# Nanobody replacements against an ArsR-type helix-turn-helix protein

The target was an HTH ArsR-type domain-containing protein from Paracoccaceae, and the sequence used may be a single domain of it. The site was a helical surface, largely hydrophobic but with several polar and charged side chains.

Target sequence: MKPSKTQERNAAFFNALSHRRRQMLCEILLKQGSNGLPYGALLYKSGLKTATLAHHLRFMDQGGILKRKQKGRETWISVDIAHLRNASIEFTQSVATV

Starting nanobody (VHH): QVQLQESGGGLVQAGGSLRLSCAASGSLDGAIFQGWYRQAPGKLRELVAAIIVRRLIDYADSVKGRFTISRDNAKNTVYLQMNSLKAEDTAVYYCNALKMTSGGLALYWGQGTQVTVSS

This is the structural model for those sequences.
């Protein structure tokens, strides 16, 4: 039996948050509010090497928790706050009613 | 293994305040979600307040402006400050935490603490 698309999205979401560095990246971006940070500023604040940051951002993208917006010549990265909130709460609420 | 214990419940008059505590007996490093729920008689357990990835805070509409969730990392404790209490806030209050462990995603619940708001 193959997992449903909902099960696959939930697995990717929780996988994106199940690493200390990805939670750190979430916290850094959440401190900036809805605007987030340009890529270079995130690299500097994270203290990660470029390849390591790119690796973790791919997992976070797959989990649906990032937004990217072009502002001039820079790409700004922020947390999709609505998705982070809704996915976390809907999962936890569904098990709370059992 | 993490165990959660609520305290601070009791009887209070409408308009009054209570502070609930949720003490953890193990590491919650890396917890994705820490929250407070409540369940009134004959009703489903409902979310009251949550901290997501230790930073994003969310409240049920019915408690916004009256309740505040906070965390004390040194004491490994999450609090719910409840002000301007109303009769409809009467319920058993539970805390929980969702954490990824080496064995997978783990959800922990406390035993609950009764809050009763009299008119």
């Amino acid at each position: 039996m193959k997992p449903s698309k909902t099960q696959e999205r939930n697995a990717a979401f929780f996988n994106a948050l199940s690493h200390r560095r990805r939670q750190m990246l979430c916290e850094i971006l959440l401190k900036q509010g809805s605007n987030g940070l340009p890529y270079g500023a995130l690299l500097y604040k994270s203290g990660l090497k470029t390849a390591t940051l790119a690796h973790h951002l791919r997992f976070m993208d797959q989990g649906g928790i990032l937004k990217r917006k072009q502002k001039g010549r820079e790409t700004w990265i922020s947390v999709d706050i609505a998705h982070l909130r809704n996915a976390s709460i809907e999962f936890t609420q569904s098990v709370a009613t059992v | 293994q993490v165990q959660l214990q609520e305290s601070g419940g009791g009887l209070v008059q409408a308009g009054g305040s209570l502070r609930l505590s949720c003490a953890a007996s193990g590491s919650l490093d890396g917890a994705i979600f820490q929250g407070w729920y409540r369940q009134a008689p004959g009703k489903l357990r409902e979310l009251v307040a949550a901290i997501i990835v230790r930073r994003l805070i969310d409240y049920a509409d019915s408690v916004k402006g009256r309740f505040t969730i906070s965390r004390d990392n040194a004491k490994n404790t999450v609090y719910l400050q409840m002000n301007s209490l109303k009769a409809e806030d009467t319920a058993v209050y539970y805390c929980n935490a969702l954490k990824m462990t080496s064995g997978g995603l783990a959800l922990y619940w406390g035993q609950g603490t009764q809050v009763t708001v009299s008119s």

All structures and binding outcomes here are in silico predictions, not measurements. Numbering is sequential along each chain and follows no antibody scheme. Each candidate was built from and compared with the reference, meaning the best design up to that point.

Initially, the binder's CDR1 lay against target F14, L17, Q23 and T92. CDR2 reached target L17, E27, L30, K31 and the helical face from I81 to I89, while CDR3 met target F14, S18, F91 and V95. Framework residues added contacts between target I89 and A96.

## V53N

There was reason to expect that V53N made binding weaker, and the starting design remained the reference. In CDR2, valine had rested on target L17. Asparagine instead touched target C26 and hydrogen-bonded to the Q23 backbone, while binder L47 lost its backbone hydrogen bond to target Q93. In this background, the new polar contact may not have repaid those losses.

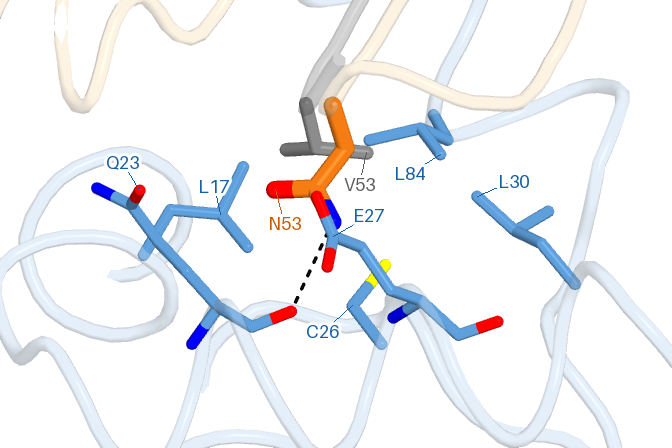
V53N near target L17, Q23 and C26, with the old side chain gray, the new one orange and target residues blue. Throughout, dashed lines are the polar contacts of just the one model drawn; some don't hold up in repeat predictions, and the text doesn't count them.

## M100F

Given M100F, the candidate was expected to surpass the reference in binding, and it was carried forward. This CDR3 methionine had contacted target S18, whereas phenylalanine also reached F14 and L17. Binder I32 and V53 gained contacts with target Q23 and C26, respectively. The ring probably covered the hydrophobic patch well enough to offset a lost backbone hydrogen bond between binder G30 and target Q23.

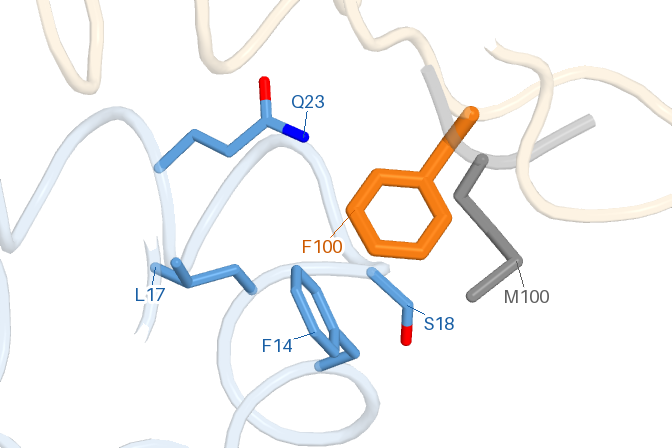
M100F beside target F14, L17, S18 and Q23.

## D29N

Predicted binding after D29N was essentially unchanged, so the replacement was not kept. The CDR1 aspartate had only grazed target R20, and asparagine made no lasting contact. The opposite charges had apparently contributed little.

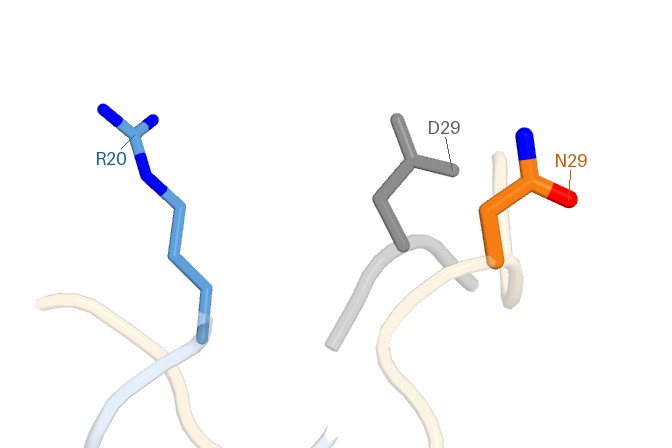
D29N with target R20.

## S102E

S102E was predicted to make the binder neither tighter nor looser, and the reference stood. Neither side chain at this CDR3 position engaged the target consistently, which probably left the added charge without a partner.

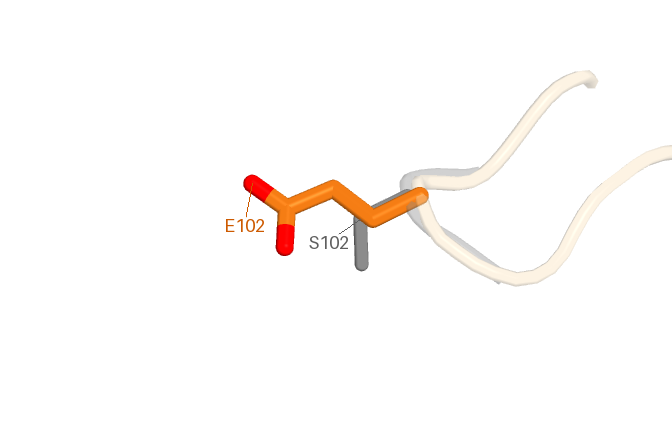
S102E, with no target residue near enough to be drawn.

## F100W

Checked in silico, F100W looked like a major downgrade and was dropped. Phenylalanine had covered target F14, L17 and S18, but tryptophan retained only S18. Among other changes, binder Y37 lost its hydrogen bond to target T92. The larger indole likely could not settle onto the hydrophobic patch.

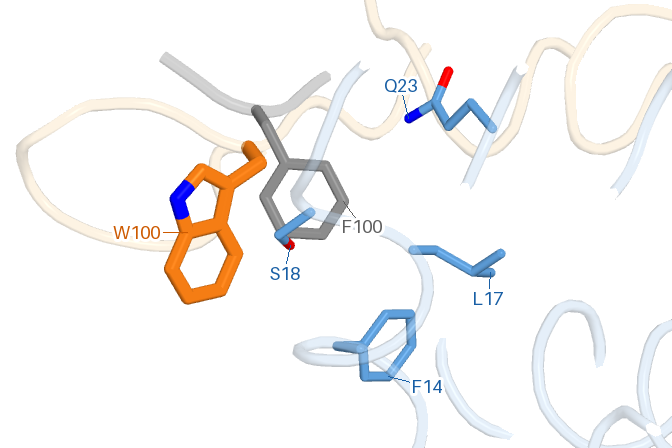
F100W beside target F14, L17, S18 and Q23.

## V53L

For the V53L candidate, predicted affinity fell sharply, so valine stayed. It had fitted among target L17, Q23, C26 and L84, and leucine exchanged the L17 contact for one with L30. Binder R55 also came close to target K31, another positive charge. The position seemed to have little room for a larger hydrophobic group.

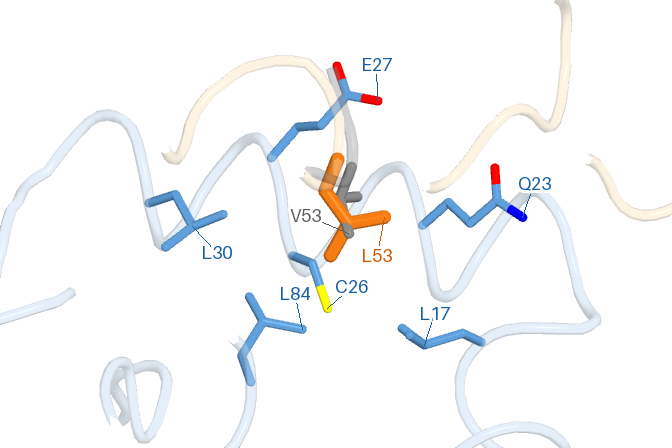
V53L among target L17, Q23, C26, L30 and L84.

## L98V

There was reason to expect weaker binding from L98V, which was not retained. The CDR3 leucine had bridged target F14 and F91, while the shorter valine reached only F91. Losing that bridge plausibly outweighed a new hydrogen bond from binder Y37 to the backbone of target T92.

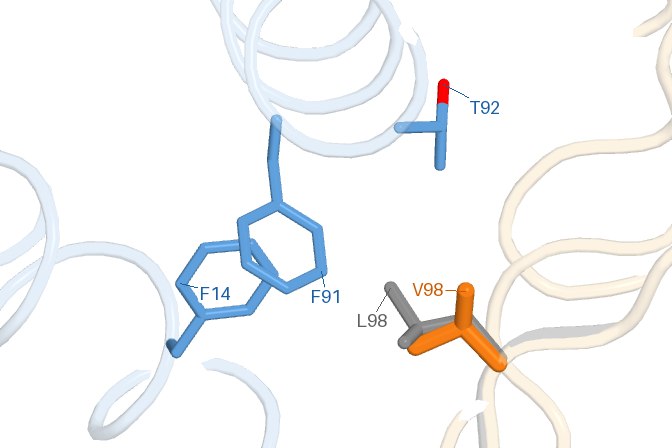
L98V with target F14, F91 and T92.

## D29S

Given D29S, the candidate was expected to roughly equal the reference in binding, and aspartate was kept. Serine gave up the faint contact with target R20, as asparagine had, again suggesting that this CDR1 position mattered little.

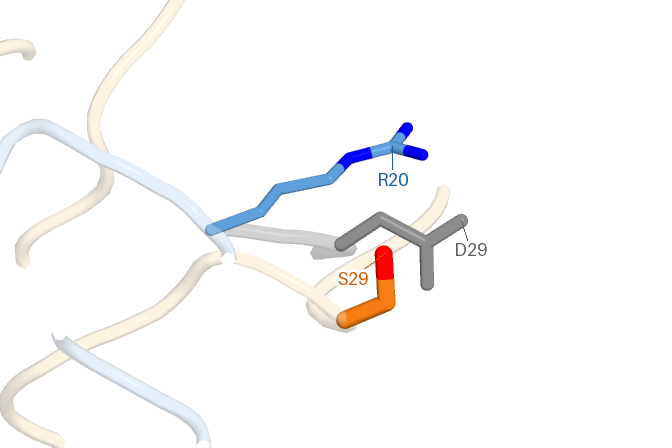
D29S with target R20.

## L56W

Predicted binding after L56W was greatly reduced, and the reference stood. The CDR2 leucine had nestled against target I81, L84 and R85, but tryptophan held only I81. Binder I32, Y37 and L47 lost contacts too, so the bulky ring may have disturbed the fit well beyond its own position.

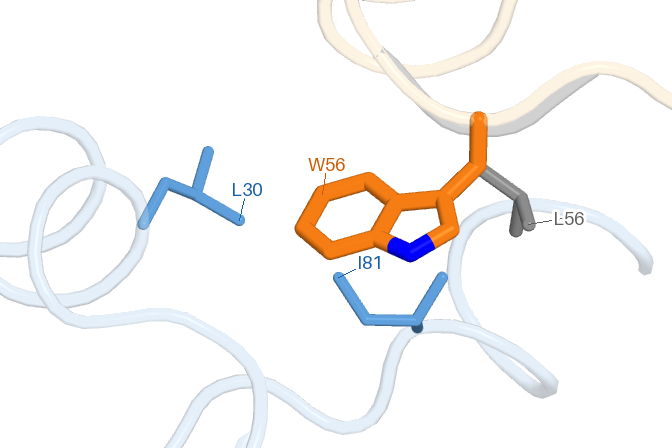
L56W near target L30 and I81, with the old binder laid onto the new pose.

## R54L

R54L was predicted to give a much looser binder and was discarded. Both residues at this CDR2 position lay against target E27, and leucine removed a close approach to the like-charged target R20. The contacts did not explain the drop, although a positive side chain may suit the neighborhood of acidic E27.

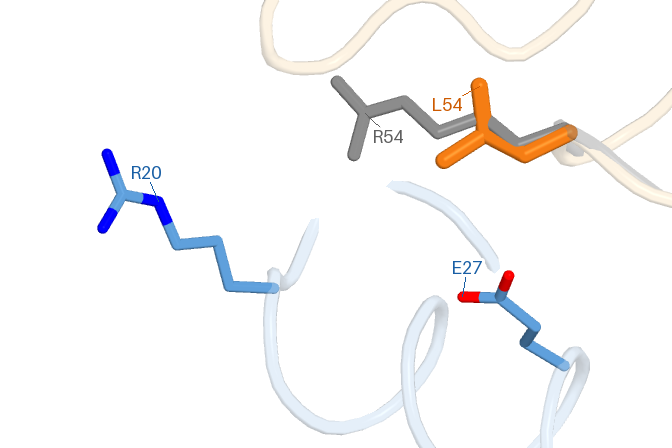
R54L with target R20 and E27.

## I32V/V53N/D58T/G104S

Checked in silico, I32V/V53N/D58T/G104S looked like an upgrade, and it became the reference. In CDR1, the smaller V32 kept target Q23 but released F14 and L17. In CDR2, N53 gave up target L17 and L84, kept C26 and hydrogen-bonded to the Q23 backbone. Binder T58 stayed against target R85, without aspartate's salt bridge or I89 contact. In CDR3, S104 brushed target F14, where glycine had made no lasting contact.

Elsewhere, binder L56, L98 and F100 gained target L30, T92 and F13, respectively, while framework Y37 and R45 lost hydrogen bonds. No single replacement could be credited. Since V53N alone had been unfavorable, its effect either depended on the other replacements or was outweighed by them.

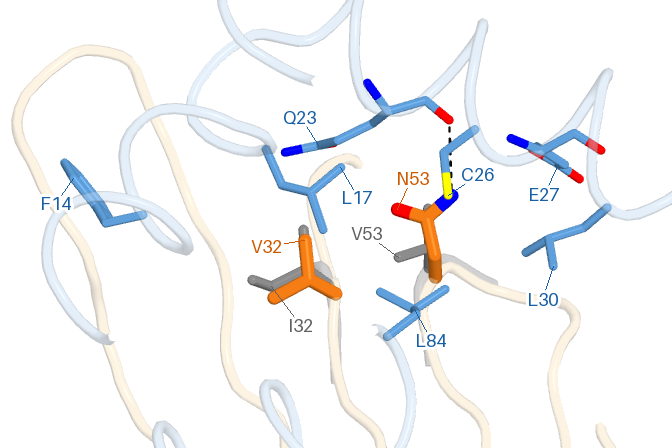
V53N and I32V among target F14, L17, Q23, C26 and L84.

## F100M

For the F100M candidate, predicted affinity stayed about level, and phenylalanine was retained. Methionine now matched the ring's contacts with target F13, F14, L17, S18 and F91, and added a backbone hydrogen bond to Q23. It had reached much less of this patch in the starting design, suggesting that coverage mattered more than aromaticity.

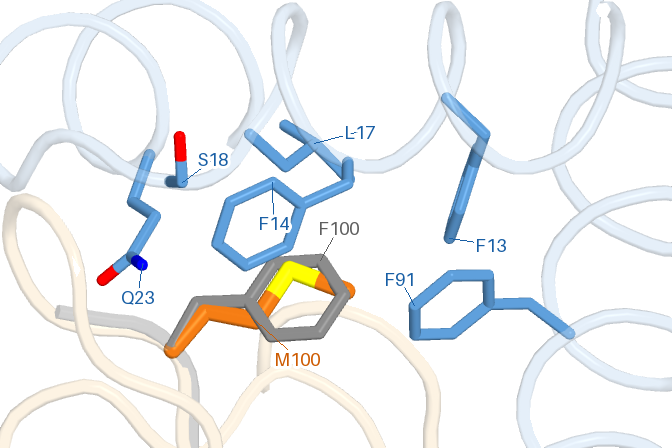
F100M among target F13, F14, L17, S18, Q23 and F91.

## G30E/G103S/S104G/L107F

There was reason to expect that G30E/G103S/S104G/L107F made binding far weaker, so none of these replacements was kept. In CDR1, E30 skimmed target R20 as well as Q23. In CDR3, positions 103 and 104 lost their light touch on target F14. Binder F107 kept target V95 but traded A96 for F91, and binder L105 came away from V95. The ring may have crowded the loop, though its effect was not isolated.

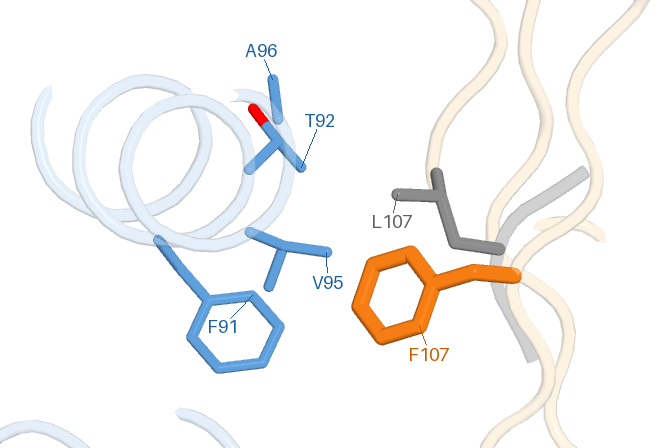
L107F beside target F91, T92, V95 and A96.

## I52L

Given I52L, the candidate was expected to fall far short of the reference in binding, and it was dropped. The CDR2 isoleucine had contacted target L84, R85 and S88. Leucine lost L84, and neighboring binder N53 lost its hydrogen bond to the target Q23 backbone. Because the two side chains are isomers, the fit probably depended on where they branch.

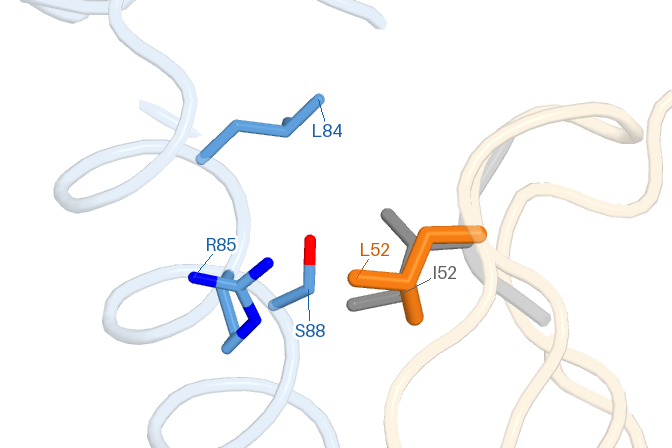
I52L beside target L84, R85 and S88.

## I52L/L56F/T101E/L107V

Predicted binding after I52L/L56F/T101E/L107V was greatly reduced, leaving the reference in place. Previously, binder I52 and L56 had shared target L84 and R85, T101 had grazed target F14 and S18, and L107 had covered target V95 and A96. The candidate could not be placed reliably on the target, so its contacts were unknown. I52L had been damaging alone and may have contributed.

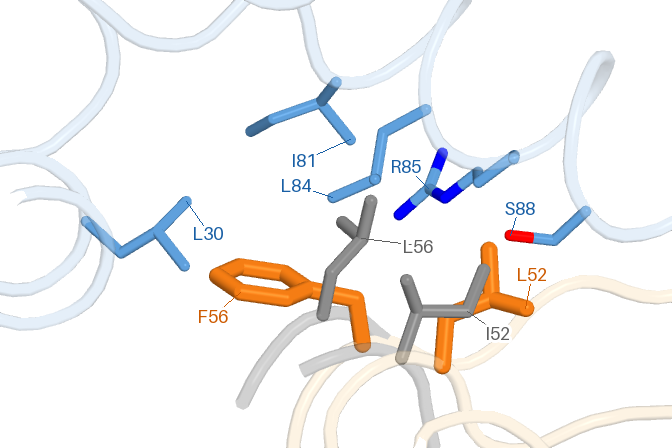
L56F and I52L with target L30, I81, L84, R85 and S88.

## N53Y

N53Y was predicted to make the binder much looser and was not adopted. Tyrosine preserved asparagine's contact with target C26 and its hydrogen bond to the Q23 backbone, and extended to E27 and L30. However, binder V32, I52 and L56 lost target Q23, L84 and R85, respectively. As with leucine here, extra bulk seemed to compromise the surrounding fit.

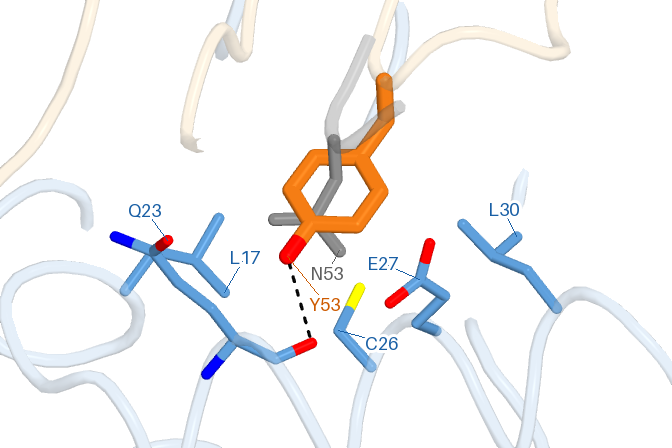
N53Y among target L17, Q23, C26, E27 and L30.

## R54K

Checked in silico, R54K looked like a wash, so arginine stayed. Both side chains made only glancing contact with target E27. Binder R55 gained contact with that glutamate, while binder S102 lost its backbone hydrogen bond with target S18. Set beside R54L, this suggested a preference for a long, positive side chain.

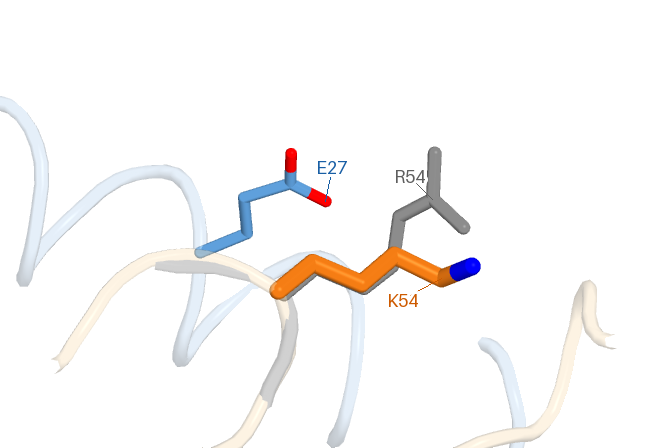
R54K with target E27.

## G30A

For the G30A candidate, predicted affinity stayed about level, and glycine was kept. It had brushed target Q23, and alanine lightly touched R20 too. This edge of CDR1 apparently had room for a methyl group, even though binder L105 lost target V95.

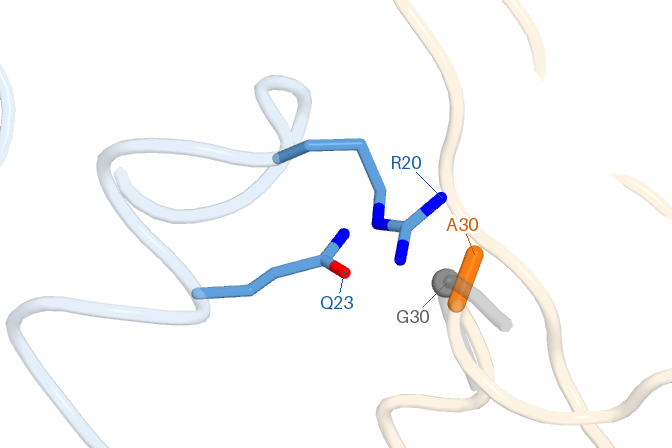
G30A with target R20 and Q23.

## F33L/I52V/L56I/T58I

There was reason to expect far weaker binding from F33L/I52V/L56I/T58I, and the reference stood. The binder shifted on the target, with its CDR1 residue 33 moving from target S88, I89 and T92 to F91 and V95. In CDR2, V52 kept target S88 but exchanged L84 and R85 for F13. Binder I56 retained only target L84, while I58 added target S88 and I89 to R85. Binder N53 lost its hydrogen bond to target Q23. Reshaping these side chains together probably undid their fit along the helix, but individual effects could not be separated.

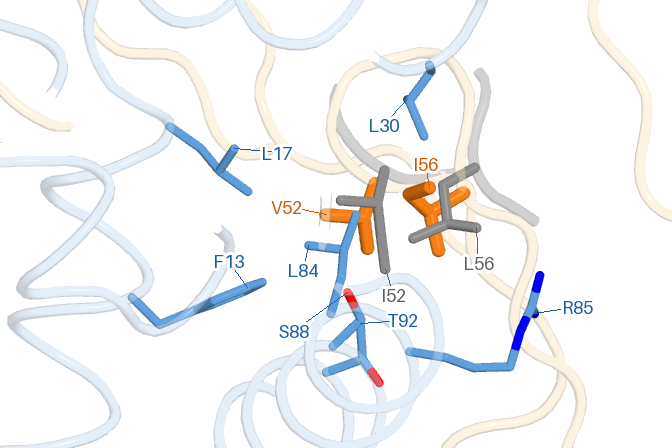
I52V and L56I near target F13, L30, L84, R85 and S88, with the old binder laid onto the new pose.

## I32V/V53N/D58T/M100F/G104S

The best design overall combined M100F with I32V/V53N/D58T/G104S. It was predicted to bind far better than the starting nanobody, and its interface was modelled with confidence.

Final sequence: QVQLQESGGGLVQAGGSLRLSCAASGSLDGAVFQGWYRQAPGKLRELVAAIINRRLITYADSVKGRFTISRDNAKNTVYLQMNSLKAEDTAVYYCNALKFTSGSLALYWGQGTQVTVSS

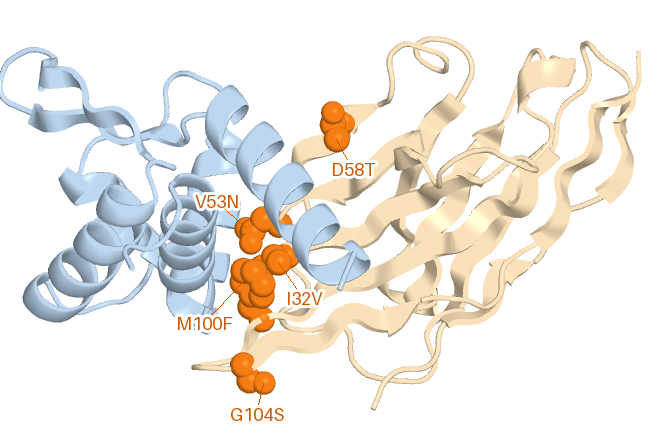
The whole final complex, with the target pale blue, the binder pale orange and side chains that differ from the start as orange spheres.

The predictions favored closely fitted hydrophobic side chains in two regions. In CDR2, I52 and L56 together covered target L30, I81, L84, R85 and S88, with binder F33 and L47 continuing along the helix. In CDR3, position 100 needed to cover the patch around target F14 and L17, which phenylalanine did in both backgrounds and methionine only in the later one. Binder L98, L105 and L107 extended that surface across target F91, V95 and A96.

Among the other binder positions, the predictions favored a compact residue at 53, either valine or, with its accompanying replacements, asparagine bonded to the target Q23 backbone. Arginine or lysine suited position 54, and the best design did without a salt bridge at 58. Positions 29 and 102 tolerated the polar replacements tried, and 30 accepted alanine. The predictions argued against tryptophan at 56 or 100, leucine or tyrosine at 53, leucine at 52 or 54, and shortening L98 to valine.